Student: The target is a DUF218 domain-containing protein from Tetragenococcus koreensis. Its site mixes aromatic and aliphatic side chains with charged groups and a loop offering backbone hydrogen bonds. How does a 64-residue minibinder cover the greasy parts while satisfying the polar ones?

The target sequence is: MKEQAIIVLGYPVKSLEHLLQRRLQLAQKDAEKNQINCIIVSGKGREGINEAEYMANWLVANGYEGQIIKERDSWDTIENLRFCNEICIKNYISSVKIITSWFHLSRVNLLAEHLLNVPFSLLGAPGGSVELLKEEYEVIKTLQKEIEEDKL

The starting binder is: GEAEMQASLQAIFEDIEASPEPDPAGPMRSLRAVKKEFSGGDTTDITDVLDLVDNIGKIMRADQ

Structure prediction before any mutation:
């Protein structure tokens, strides 16, 4: 039987906790609905609280009873996906559903196409701001150029 | 002018933040309406955001 997992991408715990919690709420609801028994929480973070540890604790406190795998070392989205890819290989995970904020979906889709060795789908959590969307648009332009130059 | 346009954009994104389900169709309609209302000014920022939201909508439909 092929194993499916959810990947939840981290976000700043102190400054953007509400957006991170919306990702976690969506992940918990989707895992329950689809009987997904493995959640990978991914991110180290830059605010002195490890994002993966925060997310794992949140899921336990909110009643998730499946396996939680902590990817505690990534600093950015590229590393999130690279390190989660390694986790999928090691744990025989054959497909993933990636959960992030909806305004982030374009960048994650583009990166996952290049960085994951397993089929994936995406879910977008609610919340955001015009500033966050504009930042994503600018980053995606740079990222597309880097991909065309094979610099990932 | 510019301040009213930015206030309208912020209201659209506050509505997105409050929504329990992400749905780009509403923001697309609202962003297009703001672009039309303020078409006498510089709407480059709105066009950039529309392009991104359109791409996000395509991603969400492909995963349905």
């Amino acid at each position: 039987m092929k194993e499916q997992a959810i990947i939840v991408l981290g976000y700043p715990v102190k400054s953007l906790e509400h957006l991170l919690q919306r990702r976690l709420q969506l992940a918990q609801k989707d895992a329950e609905k689809n009987q997904i028994n493995c959640i990978i929480v991914s991110g180290k973070g830059r605010e002195g609280i490890n994002e993966a540890e925060y997310m794992a604790n949140w899921l336990v406190a909110n009643g998730y009873e499946g396996q939680i795998i902590k990817e505690r070392d990534s600093w950015d989205t590229i590393e999130n996906l690279r390190f989660c890819n390694e986790i999928c290989i090691k744990n025989y995970i054959s497909s993933v559903k990636i959960i992030t904020s909806w305004f982030h979906l374009s960048r994650v889709n583009l990166l996952a196409e290049h960085l994951l060795n397993v089929p994936f789908s995406l879910l977008g959590a609610p919340g955001g701001s015009v500033e966050l969307l504009k930042e994503e648009y600018e980053v995606i332009k740079t990222l597309q150029k880097e991909i065309e130059e094979d610099k990932l | 002018g510019e301040a009213e346009m930015q206030a309208s954009l912020q209201a659209i994104f506050e509505d997105i933040e409050a929504s329990p389900e992400p749905d780009p169709a509403g923001p697309m309609r609202s962003l297009r309406a703001v672009k039309k209302e303020f078409s006498g000014g510089d709407t480059t920022d709105i066009t950039d955001v529309l392009d991104l939201v359109d791409n996000i909508g395509k991603i969400m439909r492909a995963d349905q």

Tutor: At the start, the binder's third helix lies across target Trp102, Leu105, Leu133 and Tyr137, while its first helix meets the target loop around Gly127. We compare each mutant with the baseline, meaning the best design so far. Every structure, and every gain, loss or tie, is a computational estimate rather than a measurement.

Student: I only have budget for mutants that improve binding. Does I56F qualify?

Tutor: It doesn't; predicted binding goes down. Binder Ile56, on the third helix, rests against target Trp102, Phe103 and Leu105. Phenylalanine is also hydrophobic, so its larger, flat ring may be the problem, but the mutant has no reliable bound model to confirm that.

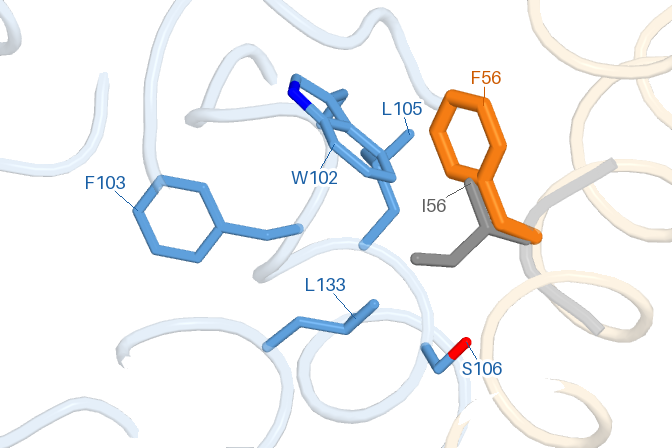
I56F beside target Trp102, Phe103 and Leu105, with the old side chain in gray, the new one in orange and target residues in blue. In every panel, a dashed line is a polar contact in that particular model; the text counts only contacts that most of the models share.

Student: How would you characterise the outcome of I59L?

Tutor: Essentially unchanged predicted binding, so Ile59 stays. This third-helix residue touches target Ser106, Asn109 and Leu122. Leucine has the same size and similar greasiness, which may explain the tie, though its placement is uncertain.

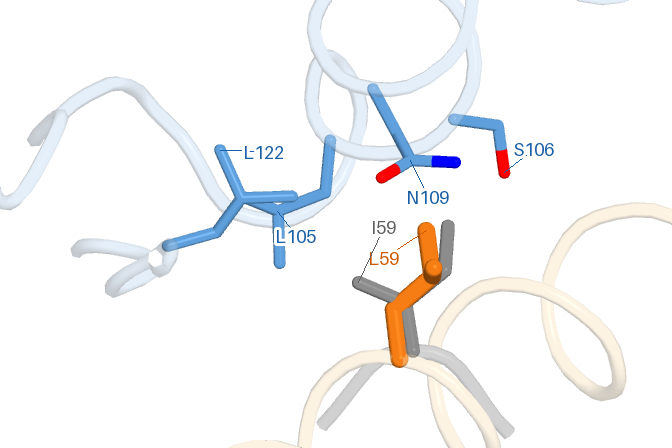
I59L with target Leu105, Ser106, Asn109 and Leu122.

Student: Does D48N disrupt association with the target?

Tutor: No, association is predicted to be strongly promoted, and this becomes the baseline. Binder Asp48, on the third helix, lies against target Tyr137 and hydrogen-bonds to it, but its negative charge sits near target Glu138. Neutral asparagine keeps both interactions with the tyrosine, so relief of repulsion is the likely benefit. Binder Val53 also gains contact with target Leu133.

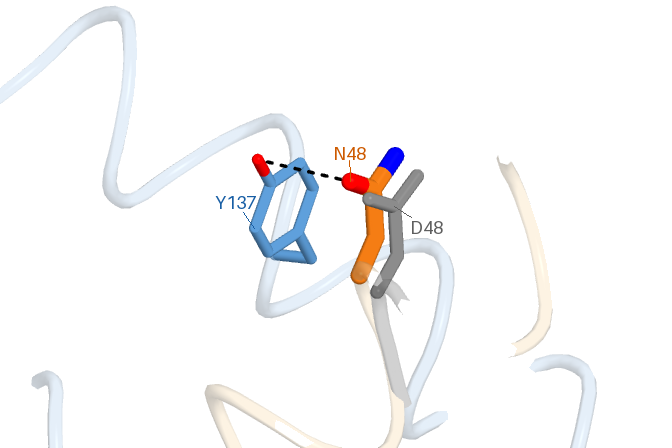
D48N next to target Tyr137.

Student: Does P20I+P22K earn a place in my budget?

Tutor: It doesn't; modelled binding falls. In the binder's loop, Pro20 only grazes target Pro126, whereas Ile20 meets both it and target Trp102. Binder Pro22 already covers those two, however, and Lys22 makes no lasting contact. The binder shifts, gaining some first-helix contacts but losing others, along with the salt bridge from its Asp45 to target Lys134. Either substitution could be responsible.

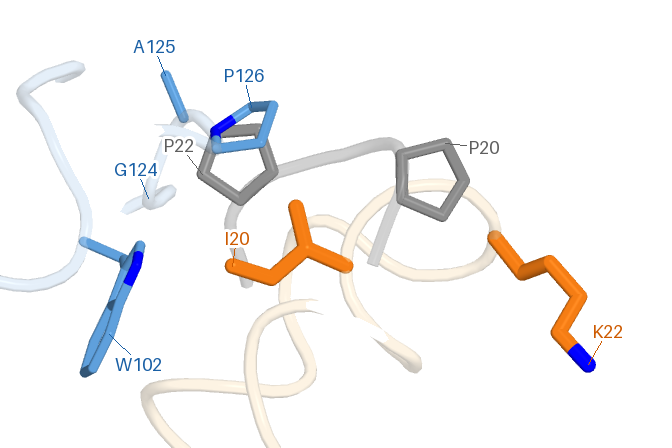
P20I+P22K near target Trp102 and Pro126, with the old binder laid onto the new pose.

Student: Characterise the outcome of N48W+I56W.

Tutor: Severely impaired binding, by prediction. The baseline uses Asn48 against target Tyr137, and Ile56 against target Trp102, Phe103 and Leu105. Two tryptophans may be too bulky for this helix face, but there is no dependable model of their contacts, and their effects can't be separated.

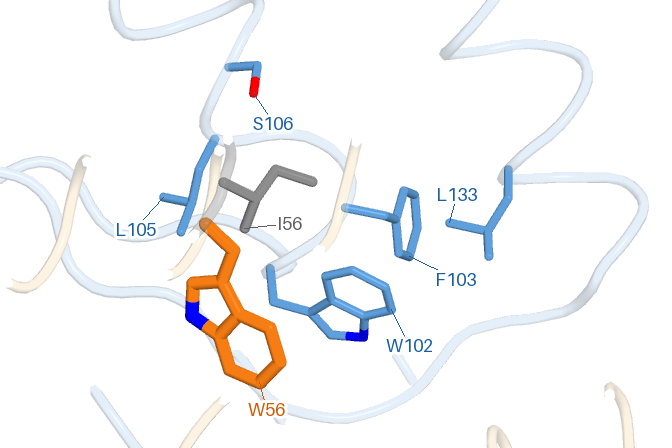
I56W among target Trp102, Phe103, Leu105 and Leu133.

Student: Does P27L disrupt association?

Tutor: No, computed association is much stronger, and Leu27 joins Asn48 in the baseline. Pro27, in the binder's second helix, has no persistent target contact, while leucine reaches target Trp102. Covering more of that indole plausibly helps, and replacing proline may also steady the helix. Elsewhere, binder Ile16 gains target Gly128 and binder Phe13 loses target Ser129.

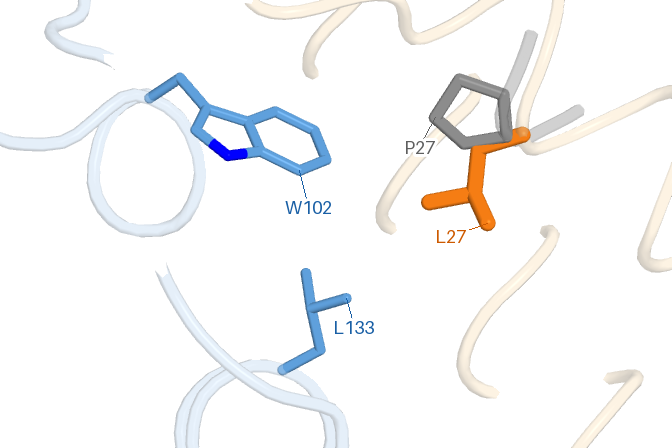
P27L with target Trp102 and Leu133.

Student: Would V49Q qualify as an improvement?

Tutor: It wouldn't; predicted binding drops sharply. Val49, on the binder's third helix, sits against target Leu133. Glutamine probably brings a longer, polar side chain into a spot suited to a small nonpolar one, although the mutant's bound arrangement is unresolved.

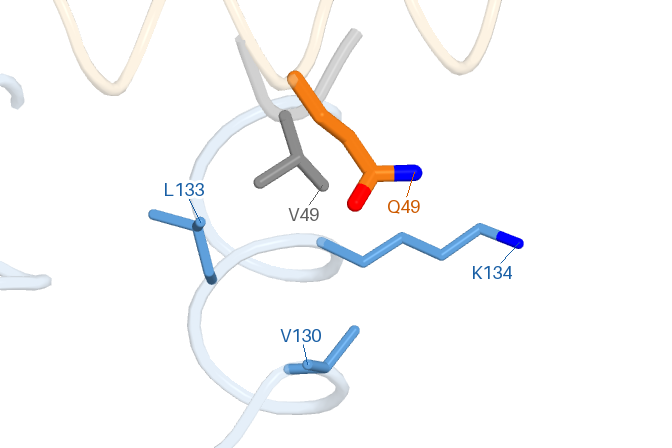
V49Q near target Val130, Leu133 and Lys134.

Student: What is the binding outcome of N48G+I56Y?

Tutor: Greatly impaired binding in the model. Binder Gly48 gives up the hydrogen bond and nearly all contact with target Tyr137. Binder Tyr56 keeps target Trp102 and Leu105 but loses Phe103, and binder Asn55 and Ile59 both let go of target Ser106. Either substitution could hurt, though every mutant with an aromatic at 56 has now fared worse.

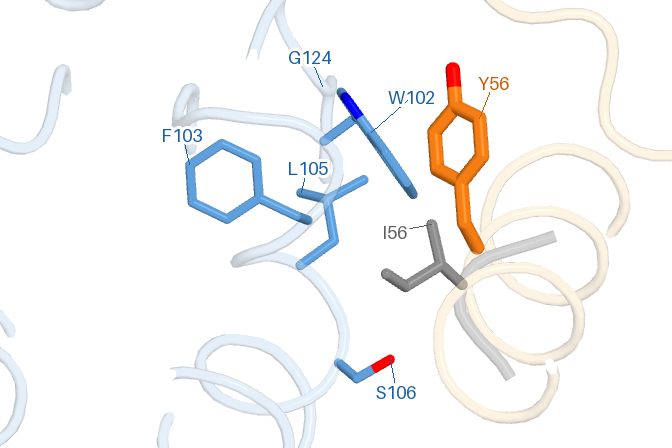
I56Y with target Trp102, Phe103, Leu105 and Ser106.

Student: Is association disrupted by E21N+D45K?

Tutor: Yes, it is predicted to weaken. Binder loop position 21 only brushes target Pro126 with either residue. On the third helix, Asp45 forms a salt bridge with target Lys134, and Lys45 replaces that with two neighbouring positive charges. This reversal is the likelier cause, though it isn't tested alone.

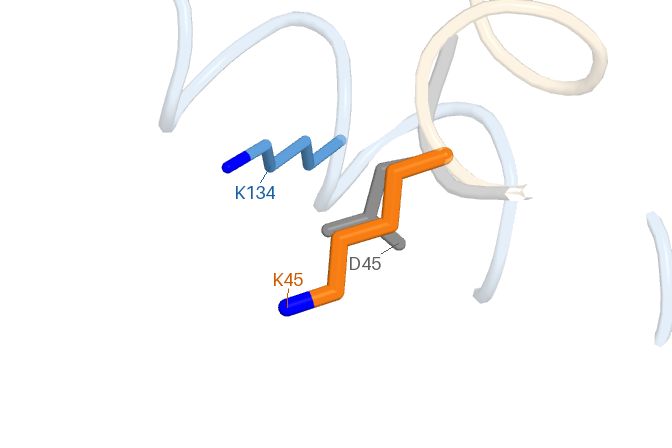
D45K beside target Lys134.

Student: Is E17T worth my budget?

Tutor: It isn't; expected binding goes down. Glu17, on the binder's first helix, hydrogen-bonds to the backbone of target Gly128 and, through its own backbone, to target Arg22. Threonine loses both bonds and merely skims target Gly128 and Ser129. Its short, branched side chain seems a poor match for this polar patch.

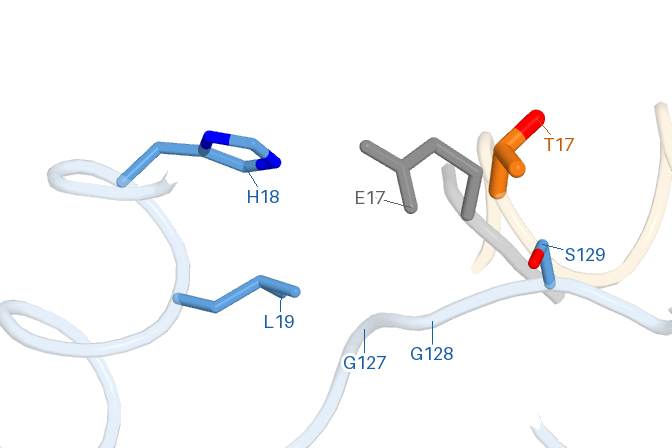
E17T near target His18, Gly128 and Ser129.

Student: How would you describe the outcome of N55T?

Tutor: About the same computed binding, so Asn55 stays. This third-helix residue hydrogen-bonds to target Ser106, which threonine hardly reaches. The bond may be worth little in competition with water, or new contacts between the first helix and the target loop may compensate.

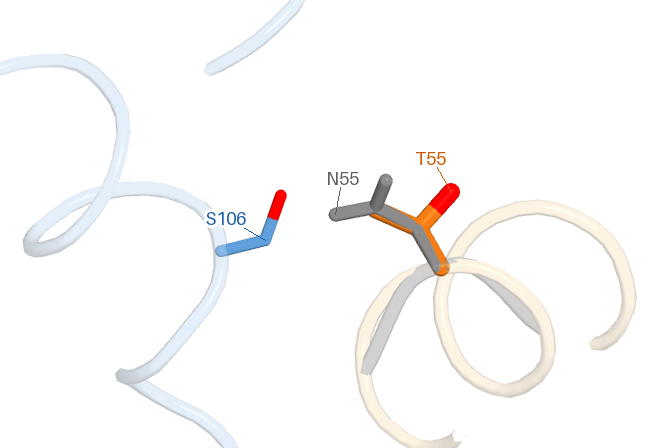
N55T beside target Ser106.

Student: Does F13S+D63N interfere with association?

Tutor: No, predicted association improves greatly, and both substitutions enter the baseline. On the binder's first helix, Phe13 leans on target Val130. Ser13 instead hydrogen-bonds to that residue's backbone and touches target Ser129, while binder Ile12 gains Val130 and binder Ile16 gains Ser129. A smaller side chain may let helix and loop fit more closely. On the third helix, Asn63 keeps Asp63's contacts with target Ser121 and Leu122, including the bond to the latter's backbone. Losing that charge could still matter, so the credit belongs to the pair.

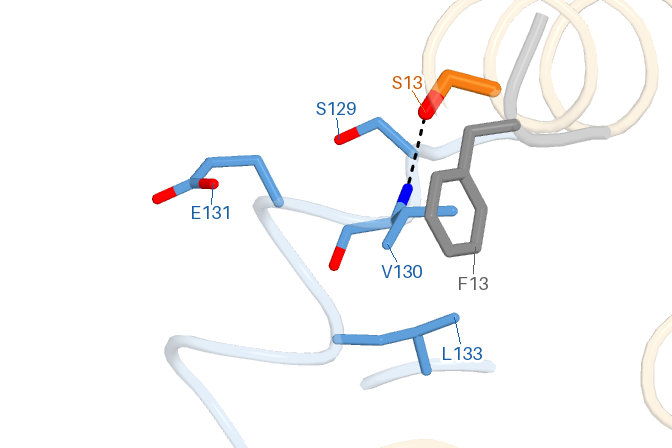
F13S with target Ser129, Val130, Glu131 and Leu133.

Student: Does N48M make the cut for better binding?

Tutor: It doesn't; modelled binding is flat, and Asn48 stays. Methionine gives up the hydrogen bond to target Tyr137 but lies against both Tyr137 and Glu138. That supports the idea that shedding aspartate's charge matters more here than keeping this particular bond.

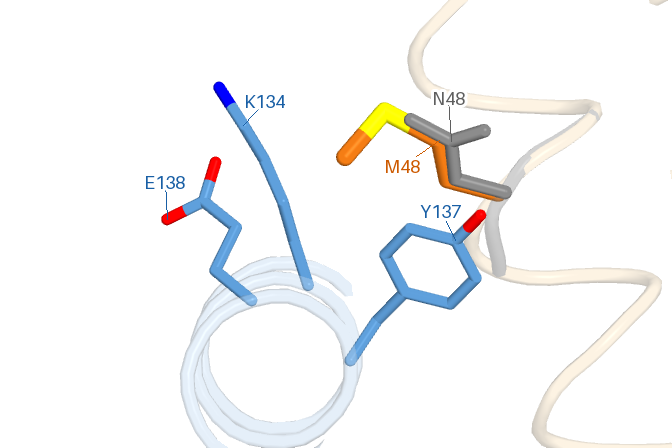
N48M near target Lys134, Tyr137 and Glu138.

Student: Characterise the outcome of I16Y+D45Y.

Tutor: Impaired binding, as computed. Binder Ile16, on the first helix, touches target Gly128 and Ser129, and tyrosine adds target Trp102, Gly127 and Leu133. Binder Tyr45 meets target Val130 and Lys134 but cannot form aspartate's salt bridge, and binder Ile12 loses Val130. The lost charge pair or the added bulk may outweigh the wider contact.

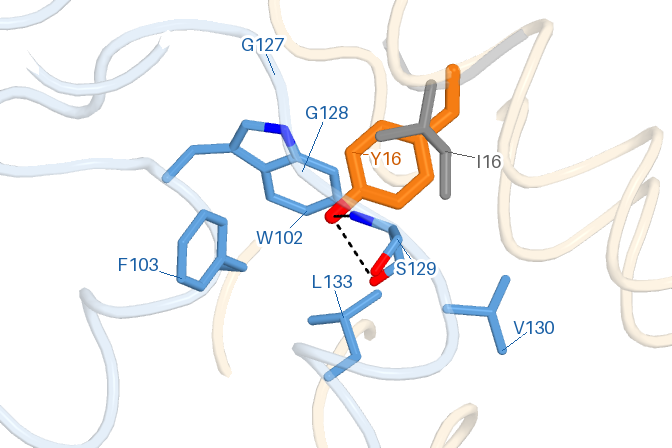
I16Y among target Trp102, Gly127, Gly128, Ser129 and Leu133.

Student: Does V53I disrupt association?

Tutor: No, predicted association is unaffected, and Val53 stays. Either residue at this third-helix position contacts target Trp102 and Leu133. There seems to be room for an extra carbon, but no new partner for it.

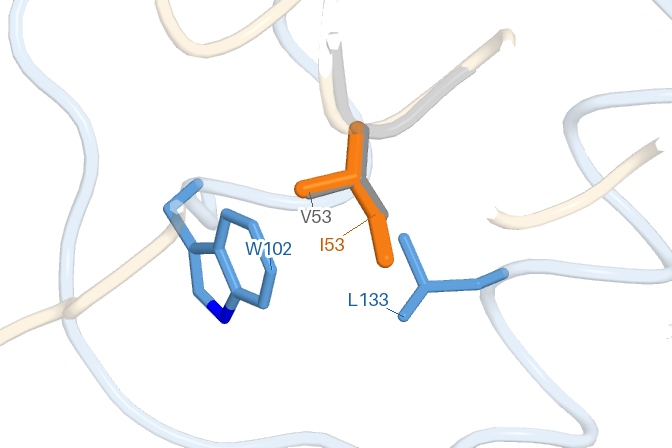
V53I with target Trp102 and Leu133.

Student: Does E17D+E21M qualify for my budget?

Tutor: It doesn't; expected binding stays level, so neither is kept. In the current baseline, Glu17 has a salt bridge and a backbone hydrogen bond to target Arg22, plus hydrogen bonds to target His18 and the Gly128 backbone. Asp17 preserves them all and also rests against His18. Binder Met21, like the glutamate it replaces, scarcely reaches target Pro126. The preserved network probably explains the tie.

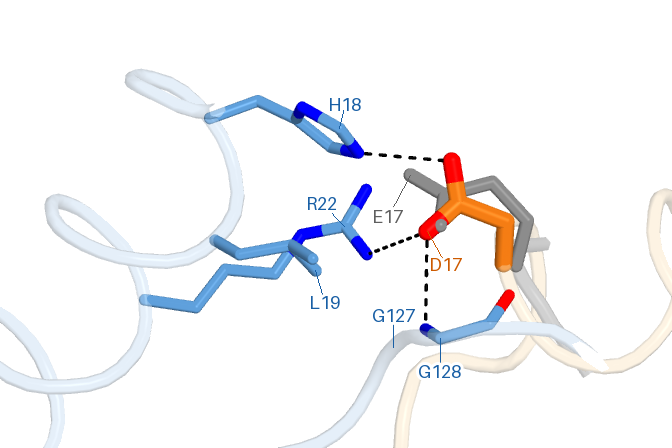
E17D beside target His18, Arg22 and Gly128.

Student: And how would you characterise E17D+D45P?

Tutor: Roughly unchanged predicted binding, so the baseline stands. Binder Asp17 again keeps glutamate's polar interactions. Binder Pro45 loses the salt bridge and most contact with target Lys134. The contacts don't explain why the pair tolerates this, but it cautions against blaming that bridge alone for the earlier losses.

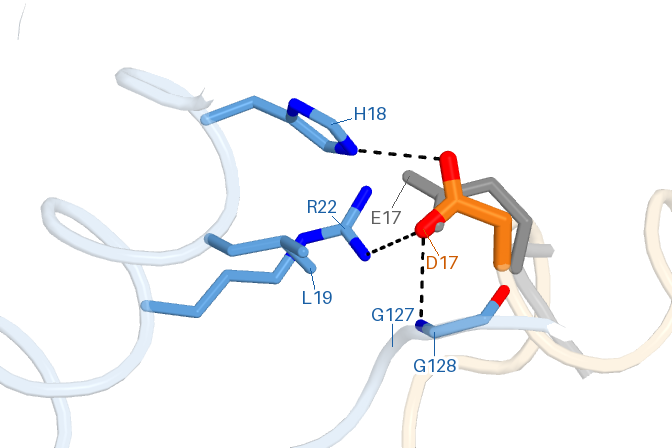
E17D with target His18, Leu19, Arg22, Gly127 and Gly128.

Student: Which design is best overall?

Tutor: The one carrying F13S+P27L+D48N+D63N. It is predicted to bind far better than the start, and its interface is modelled with confidence.

Its sequence is: GEAEMQASLQAISEDIEASPEPDPAGLMRSLRAVKKEFSGGDTTDITNVLDLVDNIGKIMRANQ

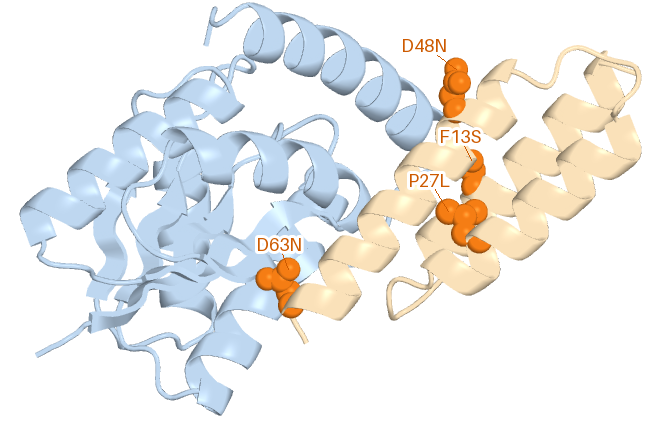
The whole final complex, with the target in pale blue, the binder in pale orange and the side chains that differ from the start as orange spheres.

Student: So what does this target want from a binder?

Tutor: The predictions favor an aliphatic core. Binder Val49, Leu52, Val53, Ile56, Ile59 and Met60 cover the target surface around Trp102, Leu105 and Leu133, while binder Pro22, Pro24 and Leu27 add further cover to Trp102. Leucine at 27 is much preferred to proline, whereas conservative swaps at 53 and 59 change little.

Around that core, they favor an uncharged asparagine or methionine at binder position 48, near target Tyr137 and Glu138, and an acidic residue at 17, facing target His18 and Arg22. Binder Ser13 and Asn63, each bonded to target backbone, are favored as a pair. Binder Asp45 complements target Lys134, though its salt bridge appears dispensable, as does the hydrogen bond from binder Asn55.

On the binder, the predictions argue against phenylalanine at 56, glutamine at 49, threonine at 17 and aspartate at 48. Less certainly, because these come only in double mutants, they also disfavor larger aromatics at 56, glycine or tryptophan at 48, lysine at 22 or 45, and tyrosine at 16 or 45.